The target was the PBS lyase HEAT-like repeat protein from Staphylococcus.

Target sequence: MEIKEVTQTPNPNTMKIVLQLSGDDFKPNTYSKVKDDQPDYINEILKIDGIASIFQAMNFISVDKKSDVVWDDLLPKVTDTLNEI

Starting antibody Fv, with the heavy and light chains each numbered sequentially: VH: EVKLLESGGGLVQPGGSLKLSCAASGFTFSKYWMNWVRQAPGKGLEWIGEINHDGSFINYTPSLKDKFIISRDNAKNTLYLQMIKVRSEDTALYYCVRSLRGFFEFDSWGQGTLVTVSA VL: QAVVTQESALTTSPGETVTLTCRSSTGAITEYDPVNWVQEKPDHLFTGLIGGTSNRFPGVPARFSGSLIGDKAALTITGAQTEDEAIYFCALFYDRFSVFGGGTKLTVL

Modelled complex:
């Protein structure tokens, strides 16, 4: 997947990632567990240890980490995962 | 042609509750996201929250999520704001706002209804 | 906490071009950060002007334009008119909620 932008949000546990998304991707969704009936890229991010949840709206996702981890190690894992899809 | 008319404001005691209404006309209400925004006396605007076209998604400013319940009745072309355990800082004009395309495009505003929280 | 900063007041004259700015405390406003502009006239008369940073809502006069300038969003009024005297709010959409700026009082003398 193509990553357009990665930015901080007012919540230090949340990073915003702008993607190349299409169709009904503008409808807001919240994802907290891996499930068979949700997008593959969502499930692959949720499998990363330290990820708590994902909010998707418009052409972006907001990725929430657990409070006891830091972005320095976690963010590259998220972006590498998205780049491989 | 788009008209949004808020009602149900008034004087309420601290700890009380109040339900505001917004009557919509001049557009197909069930196709649009709706918002509540407030303005305290002498202050700027505070976005309270949003509700999608069929009510399946509702979202709030994080600090306000336990104070308000947004709902809609598409058969009556009406948006609602339930206020819970009001406090003096909830004194404000409350505005009904339409989102033109999807969410976050605040094109049409009502005239507001005043809520005064007074002991 | 996210803070959206606007000039508190600006003064212009009829026929002049004036630019109002909107800044985010979280960083630069980019093409991926949609911006709203809203006008408040006396007695709490609110009208949406611009969504998606640069898209005028139907019925909004062409003298209003939205853009990005450096790290900020901007509302430009080309050929300001006396009826443009108002308070102008920008709004940003963060993570999952909207934040309004403090508003700019525009005086047209």
């Amino acid at each position: 997947m193509e990553i357009k932008e990665v930015t901080q949000t007012p919540n230090p546990n949340t990073m915003k990632i702008v993607l190349q998304l299409s169709g009904d991707d503008f409808k807001p969704n919240t994802y907290s567990k891996v499930k068979d009936d949700q997008p593959d890229y969502i499930n692959e991010i949720l499998k990363i240890d330290g990820i708590a949840s994902i909010f998707q709206a418009m052409n972006f996702i907001s990725v929430d980490k657990k409070s006891d981890v830091v972005w320095d190690d976690l963010l590259p894992k998220v972006t590498d995962t998205l780049n491989e899809i | 042609e788009v008209k949004l008319l808020e009602s149900g404001g008034g004087l309420v005691q601290p700890g009380g509750s109040l339900k505001l209404s917004c009557a919509a006309s001049g557009f197909t209400f069930s196709k649009y996201w709706m918002n509540w925004v407030r303005q305290a006396p002498g202050k700027g605007l505070e976005w309270i929250g949003e509700i999608n076209h069929d009510g399946s998604f509702i979202n709030y400013t994080p600090s306000l999520k336990d104070k308000f319940i947004i709902s809609r009745d598409n058969a009556k072309n009406t948006l609602y704001l339930q206020m819970i355990k009001v406090r003096s800082e909830d004194t404000a004009l409350y505005y009904c706002v339409r989102s033109l395309r999807g969410f976050f495009e605040f094109d049409s505003w009502g005239q507001g209804t005043l809520v005064t929280v007074s002991a | 906490q996210a803070v959206v900063t606007q000039e508190s007041a600006l003064t212009t004259s009829p026929g002049e071009t004036v630019t109002l700015t909107c800044r985010s405390s979280t960083g630069a406003i980019t093409e991926y950060d949609p911006v709203n502009w809203v006008q408040e006239k006396p007695d709490h008369l609110f009208t949406g002007l611009i969504g998606g940073t640069s898209n005028r809502f139907p019925g909004v006069p062409a003298r209003f334009s939205g853009s990005l300038i450096g790290d900020k969003a901007a509302l430009t009024i080309t050929g300001a008119q006396t009826e443009d005297e108002a308070i102008y709010f920008c709004a940003l959409f963060y993570d999952r909620f909207s934040v309004f700026g403090g508003g700019t009082k525009l005086t047209v003398l």

All structures and effects described here are a model's predictions and have not been verified by experiment.

The heavy N52D mutation raised predicted affinity. The starting antibody had no reliable binding pose, whereas the variant settled against the target with heavy D52, in CDR-H2, forming a salt bridge to target K27. Aspartate is close to asparagine in size, so the gain probably came from offering the lysine a negative charge. This variant became the template.

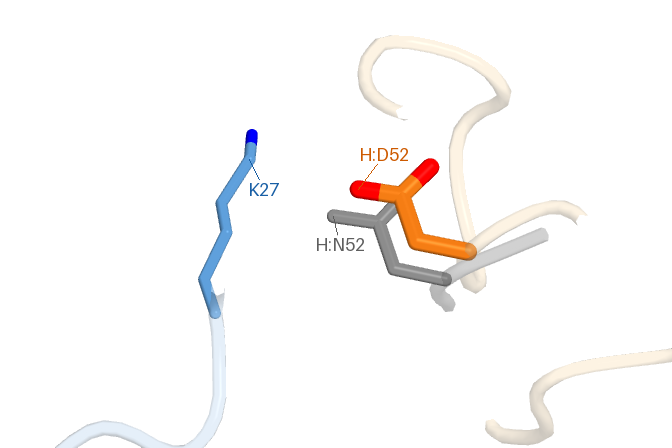
Heavy N52D beside target K27, with the old side chain in gray, the new one in orange and the target in blue. These views use one predicted model apiece and draw its polar contacts as dashes; the text goes by what most predictions agree on, which may be fewer bonds.

Combining heavy W33S with heavy F57V gave much higher predicted affinity. Heavy W33, in CDR-H1, had rested on target P28, and the serine made no lasting contact. In CDR-H2, heavy F57 had lain against target P28 and F55, while the valine met N29 and F55. Heavy D52, H53 and R101 gained packing against target P28, K27 and F26, respectively, although heavy F103 lost touch with target A57 and M58. Removing two bulky rings may have let the target's F26–P28 loop sit more snugly, but their separate effects were unknown. Both mutations entered the template.

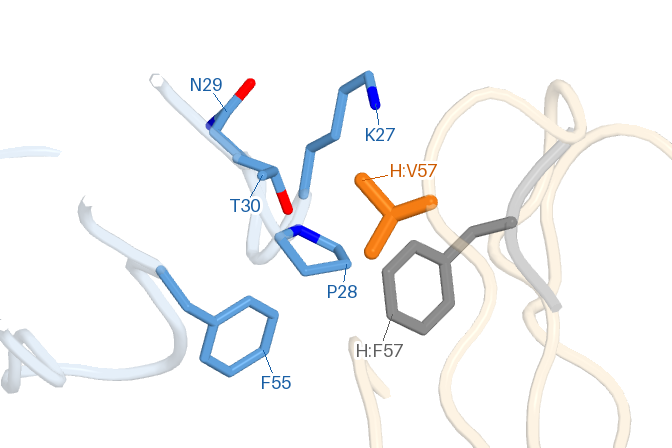
Heavy F57V with target K27, P28, N29, T30 and F55.

With light F93M and light R96D, both in CDR-L3, predicted affinity was much lower, and the model could not place the antibody with confidence. In the template, light F93 lay against the hydrophobic target residues F55, M58 and F60, while light R96 leaned on target F55 and paired with D64. Methionine lacks the flat aromatic face, and aspartate would bring a like charge toward target D64. Either could have caused the loss, and the template was retained.

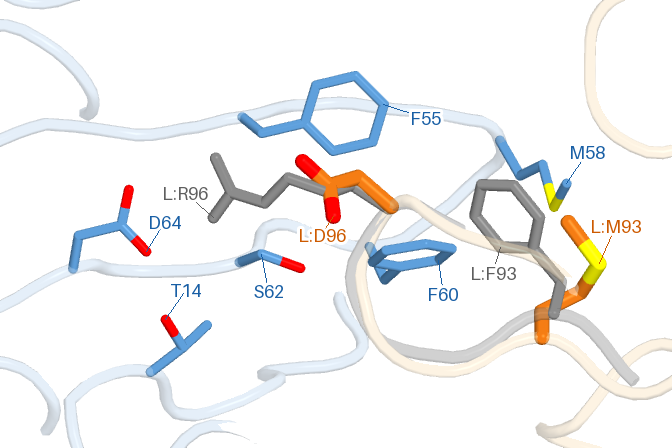
Light F93M and R96D, overlaid on the template's pose, with target T14, F55, M58, F60, S62 and D64.

Predicted affinity fell in the variant carrying heavy G102I and light D33L. Heavy G102, in CDR-H3, had only grazed target F26, and isoleucine packed against both F26 and P28. In CDR-L1, leucine removed the salt bridge from light D33 to target K16, along with an unfavorable approach to target E5. The light chain gained contacts with target E5, K16 and S62, but heavy D52, V57 and R101 lost packing along target F26–N29. The new contacts apparently did not repay the lost ones, and neither mutation was kept.

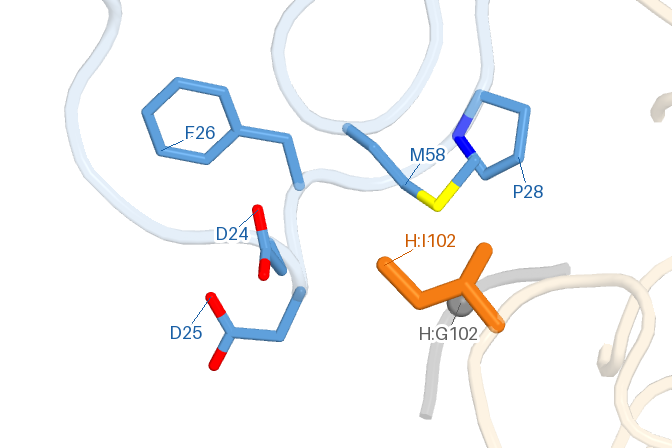
Heavy G102I with target D24, D25, F26, P28 and M58.

On its own, light F97D lowered predicted affinity. The CDR-L3 phenylalanine had packed against target P10, whereas aspartate found no steady partner. Proline rings pair well with aromatic faces and offer a carboxylate little, which probably explained the decline. Light F97 stayed.

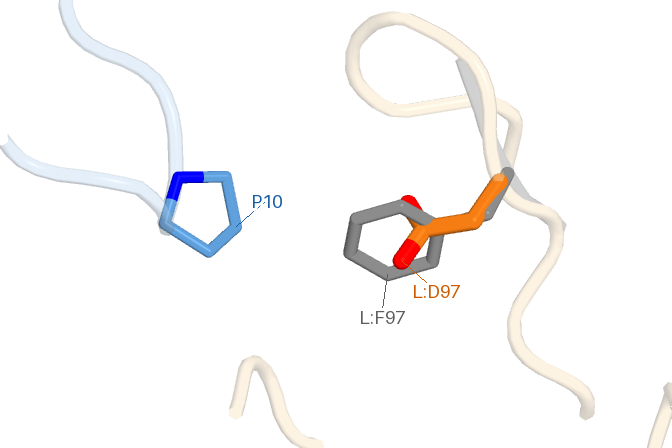
Light F97D near target P10.

Light Y32P together with light D33H left predicted affinity far lower, with no dependable pose. Light Y32 had spread across target K4, E5 and V18 and formed a backbone hydrogen bond with K16, the lysine that also paired with light D33. Proline lacks the broad ring and constrains the backbone, and histidine has no negative charge. The pair probably undid much of CDR-L1's hold and was discarded.

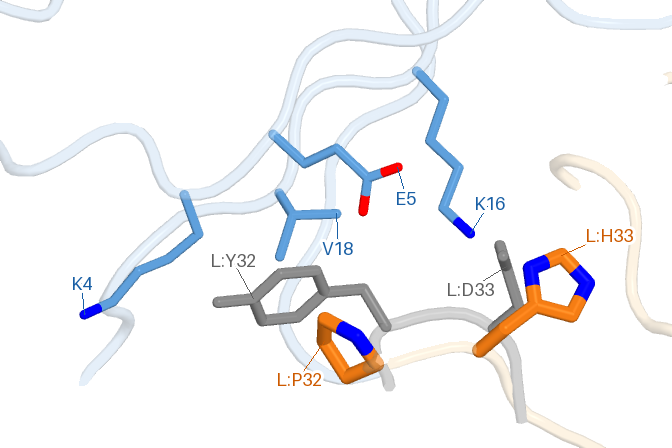
Light Y32P and D33H, overlaid on the template's pose, with target K4, E5, K16 and V18.

The single mutation heavy G102A also lowered predicted affinity. Where glycine had scarcely reached target F26, alanine packed against F26 and M58, so the contacts did not explain the result. A side chain here may have restricted a backbone shape that glycine allowed. The template kept its glycine.

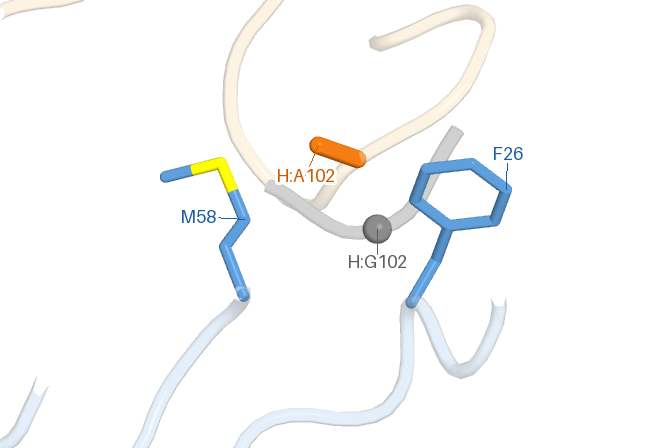
Heavy G102A with target F26 and M58.

A steep drop in predicted affinity followed light T30I with light F97L, and the pose became uncertain. Light T30, in CDR-L1, had hydrogen-bonded to target E5, which an isoleucine side chain cannot do. Leucine preserved the hydrophobic character of light F97 but not the ring that had met target P10. The blame could not be divided, and both mutations were dropped.

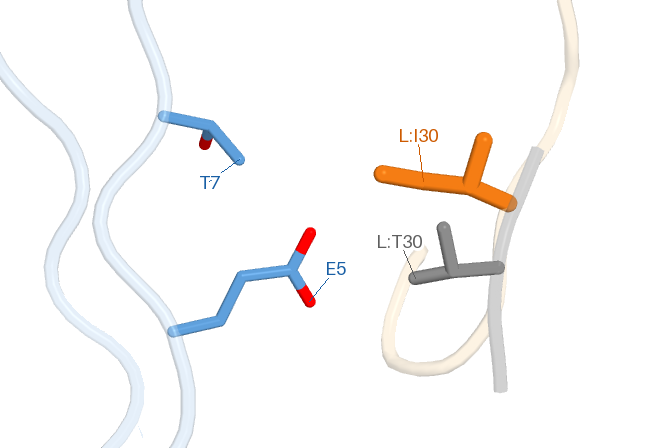
Light T30I with target E5 and T7.

Pairing light Y32E with light F93M made predicted affinity much lower and yielded no trustworthy pose. Glutamate replaced the ring that had covered target K4, E5 and V18, bringing a negative charge near E5. Methionine again displaced the ring serving target F55, M58 and F60. Since light F93M had appeared only in pairs, its own cost remained unclear. The template was unchanged.

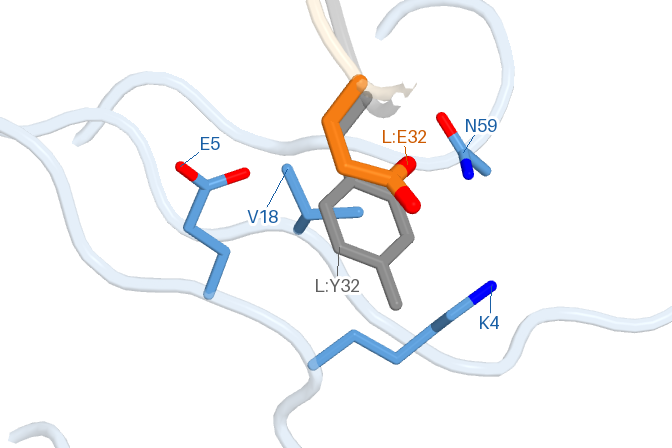
Light Y32E with target K4, E5, V18 and N59.

For heavy D52E with light R96N, predicted affinity was again far lower and the placement unresolved. Heavy D52 had bridged to target K27 and packed on P28; glutamate kept the charge but may have been too long for that fit. Asparagine offered neither the charge nor the reach with which light R96 had engaged target D64 and F55. Neither mutation was adopted.

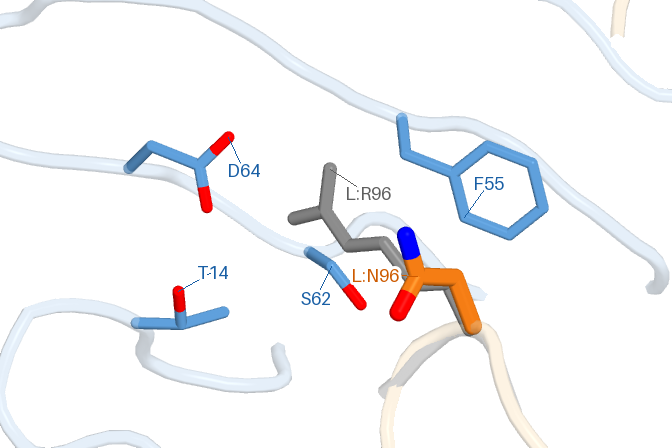
Light R96N, overlaid on the template's pose, with target T14, F55, S62 and D64.

Heavy G102K left predicted affinity essentially unchanged. In place of glycine's glancing contact, lysine packed against target F26 and formed a salt bridge with D25. That pairing may just have offset the cost of giving up glycine, which remained in the template.

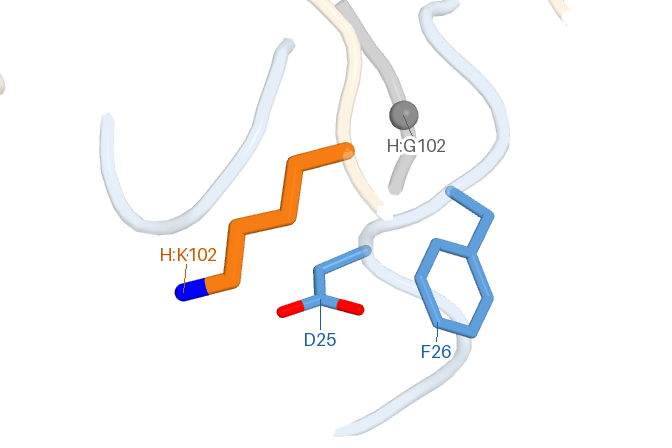
Heavy G102K with target D25 and F26.

Predicted affinity dropped sharply with heavy F103V and light F93P, and no convincing pose emerged. Heavy F103, in CDR-H3, had packed against target P28 and F55, and light F93 against target F55, M58 and F60. The two rings thus shared one hydrophobic patch, which the smaller replacements probably could not cover. Both phenylalanines were retained.

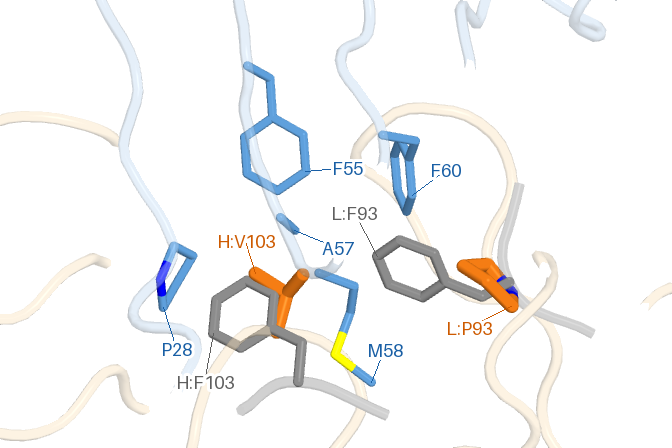
Heavy F103V and light F93P with target P28, F55, A57, M58 and F60.

Heavy V57N gave lower predicted affinity. Valine had packed against target N29 and F55, whereas asparagine touched P28 and hydrogen-bonded to T30. The polar bond seemed a poor exchange for nonpolar contact at the edge of target F55, so valine stayed.

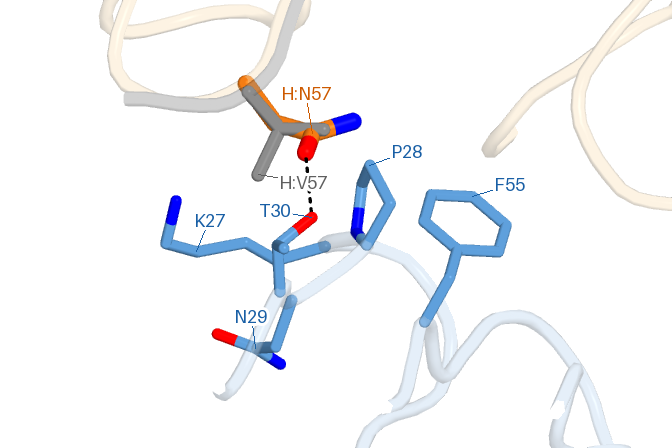
Heavy V57N with target K27, P28, N29, T30 and F55.

The variant with heavy S56Y and light D95S had far lower predicted affinity and lacked a settled pose. Heavy S56 had hydrogen-bonded to target K27, and tyrosine may have crowded that part of CDR-H2. Light D95 had packed against target T9 and T14 and made a backbone hydrogen bond with S62, an arrangement that the shorter serine may not have supported. The pair was set aside.

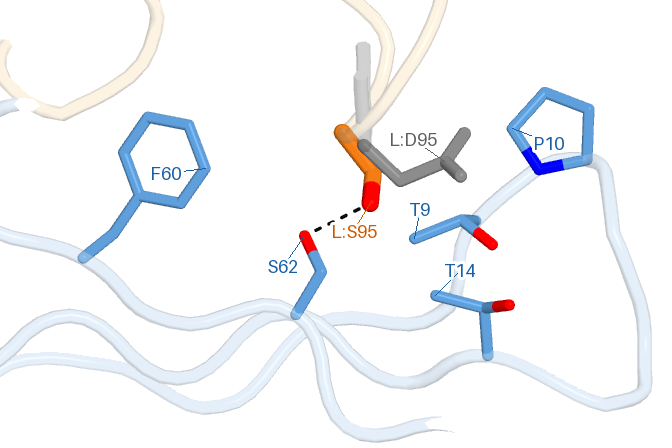
Light D95S with target T9, P10, T14, F60 and S62.

Predicted affinity was higher with heavy H53N and light Y94V. Heavy H53 had simply packed against target K27, whereas asparagine hydrogen-bonded to it. Valine preserved the contact of light Y94 with target P10 using less bulk. Next door, light D95 exchanged its backbone hydrogen bond with target S62 for a side-chain one and lost contact with T14. The added bond to target K27 was a plausible source of the gain, though neither mutation was tried alone. This variant became the template.

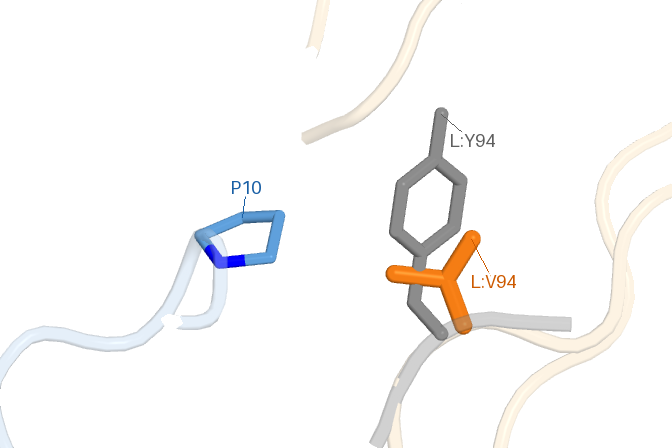
Light Y94V beside target P10.

Light D33N with light D95N brought predicted affinity down greatly and left the pose in doubt. Light D33 had formed the salt bridge to target K16, and light D95 had touched target T9 and hydrogen-bonded to S62. Because the amides nearly preserved shape, the result suggested that at least one carboxylate mattered. Both aspartates stayed.

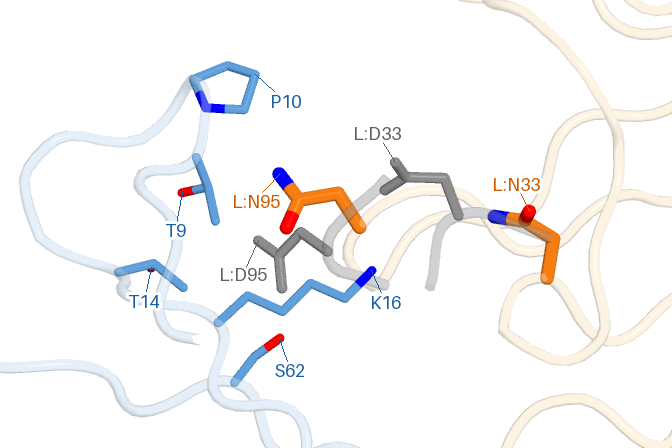
Light D95N and D33N with target T9, P10, T14, K16 and S62.

Heavy G102D combined with light V94E lowered predicted affinity. Aspartate packed against target F26, where glycine had brushed F26 and P28, and glutamate kept the valine's contact with target P10. However, heavy N53 lost its bond to target K27, heavy R101 left target F26, and light D95 left target T9. Negative charge near target D25 or against the proline may have unsettled the fit, and the template was kept.

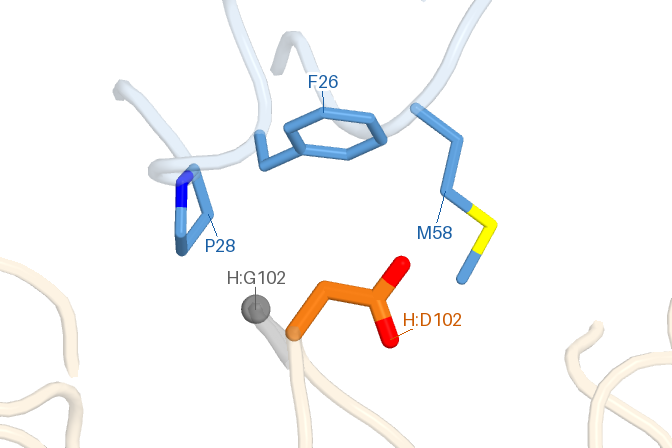
Heavy G102D with target F26, P28 and M58.

The best design overall carried heavy W33S, N52D, H53N and F57V and light Y94V. It had a confidently modelled interface and much higher predicted affinity than the starting antibody.

Final sequence: VH: EVKLLESGGGLVQPGGSLKLSCAASGFTFSKYSMNWVRQAPGKGLEWIGEIDNDGSVINYTPSLKDKFIISRDNAKNTLYLQMIKVRSEDTALYYCVRSLRGFFEFDSWGQGTLVTVSA VL: QAVVTQESALTTSPGETVTLTCRSSTGAITEYDPVNWVQEKPDHLFTGLIGGTSNRFPGVPARFSGSLIGDKAALTITGAQTEDEAIYFCALFVDRFSVFGGGTKLTVL

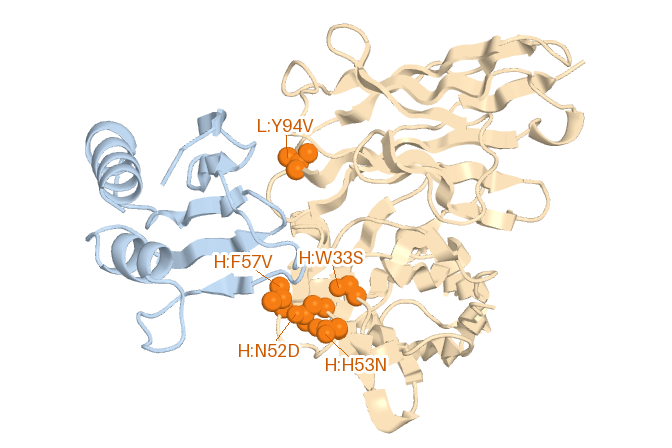
The final complex, with the target in pale blue, the antibody in pale orange and the side chains that differ from the start as orange spheres.

The predictions favored a binder that surrounded target K27 with short acidic and polar side chains: heavy D52, N53, D54 and S56. They also favored small residues at heavy 33 and 57, with nonpolar valine preferred to asparagine at 57. The hydrophobic patch of target F55, M58 and F60 was covered by aromatic rings from heavy F103, heavy F104 and light F93. Around it, light Y32 lay across target K4, E5 and V18, light D33 and R96 supplied opposite charges for target K16 and D64, and light D95 hydrogen-bonded to target S62. Near target P10, the best design had valine at light 94 and phenylalanine at light 97.

The predictions disfavored stripping the rings from light Y32, light F93 or heavy F103, weakening the charge pairs, and placing acids beside target P10, although most of this evidence came from paired mutations. Extra packing at heavy 102 brought no predicted benefit, and only lysine, with its salt bridge to target D25, matched glycine there.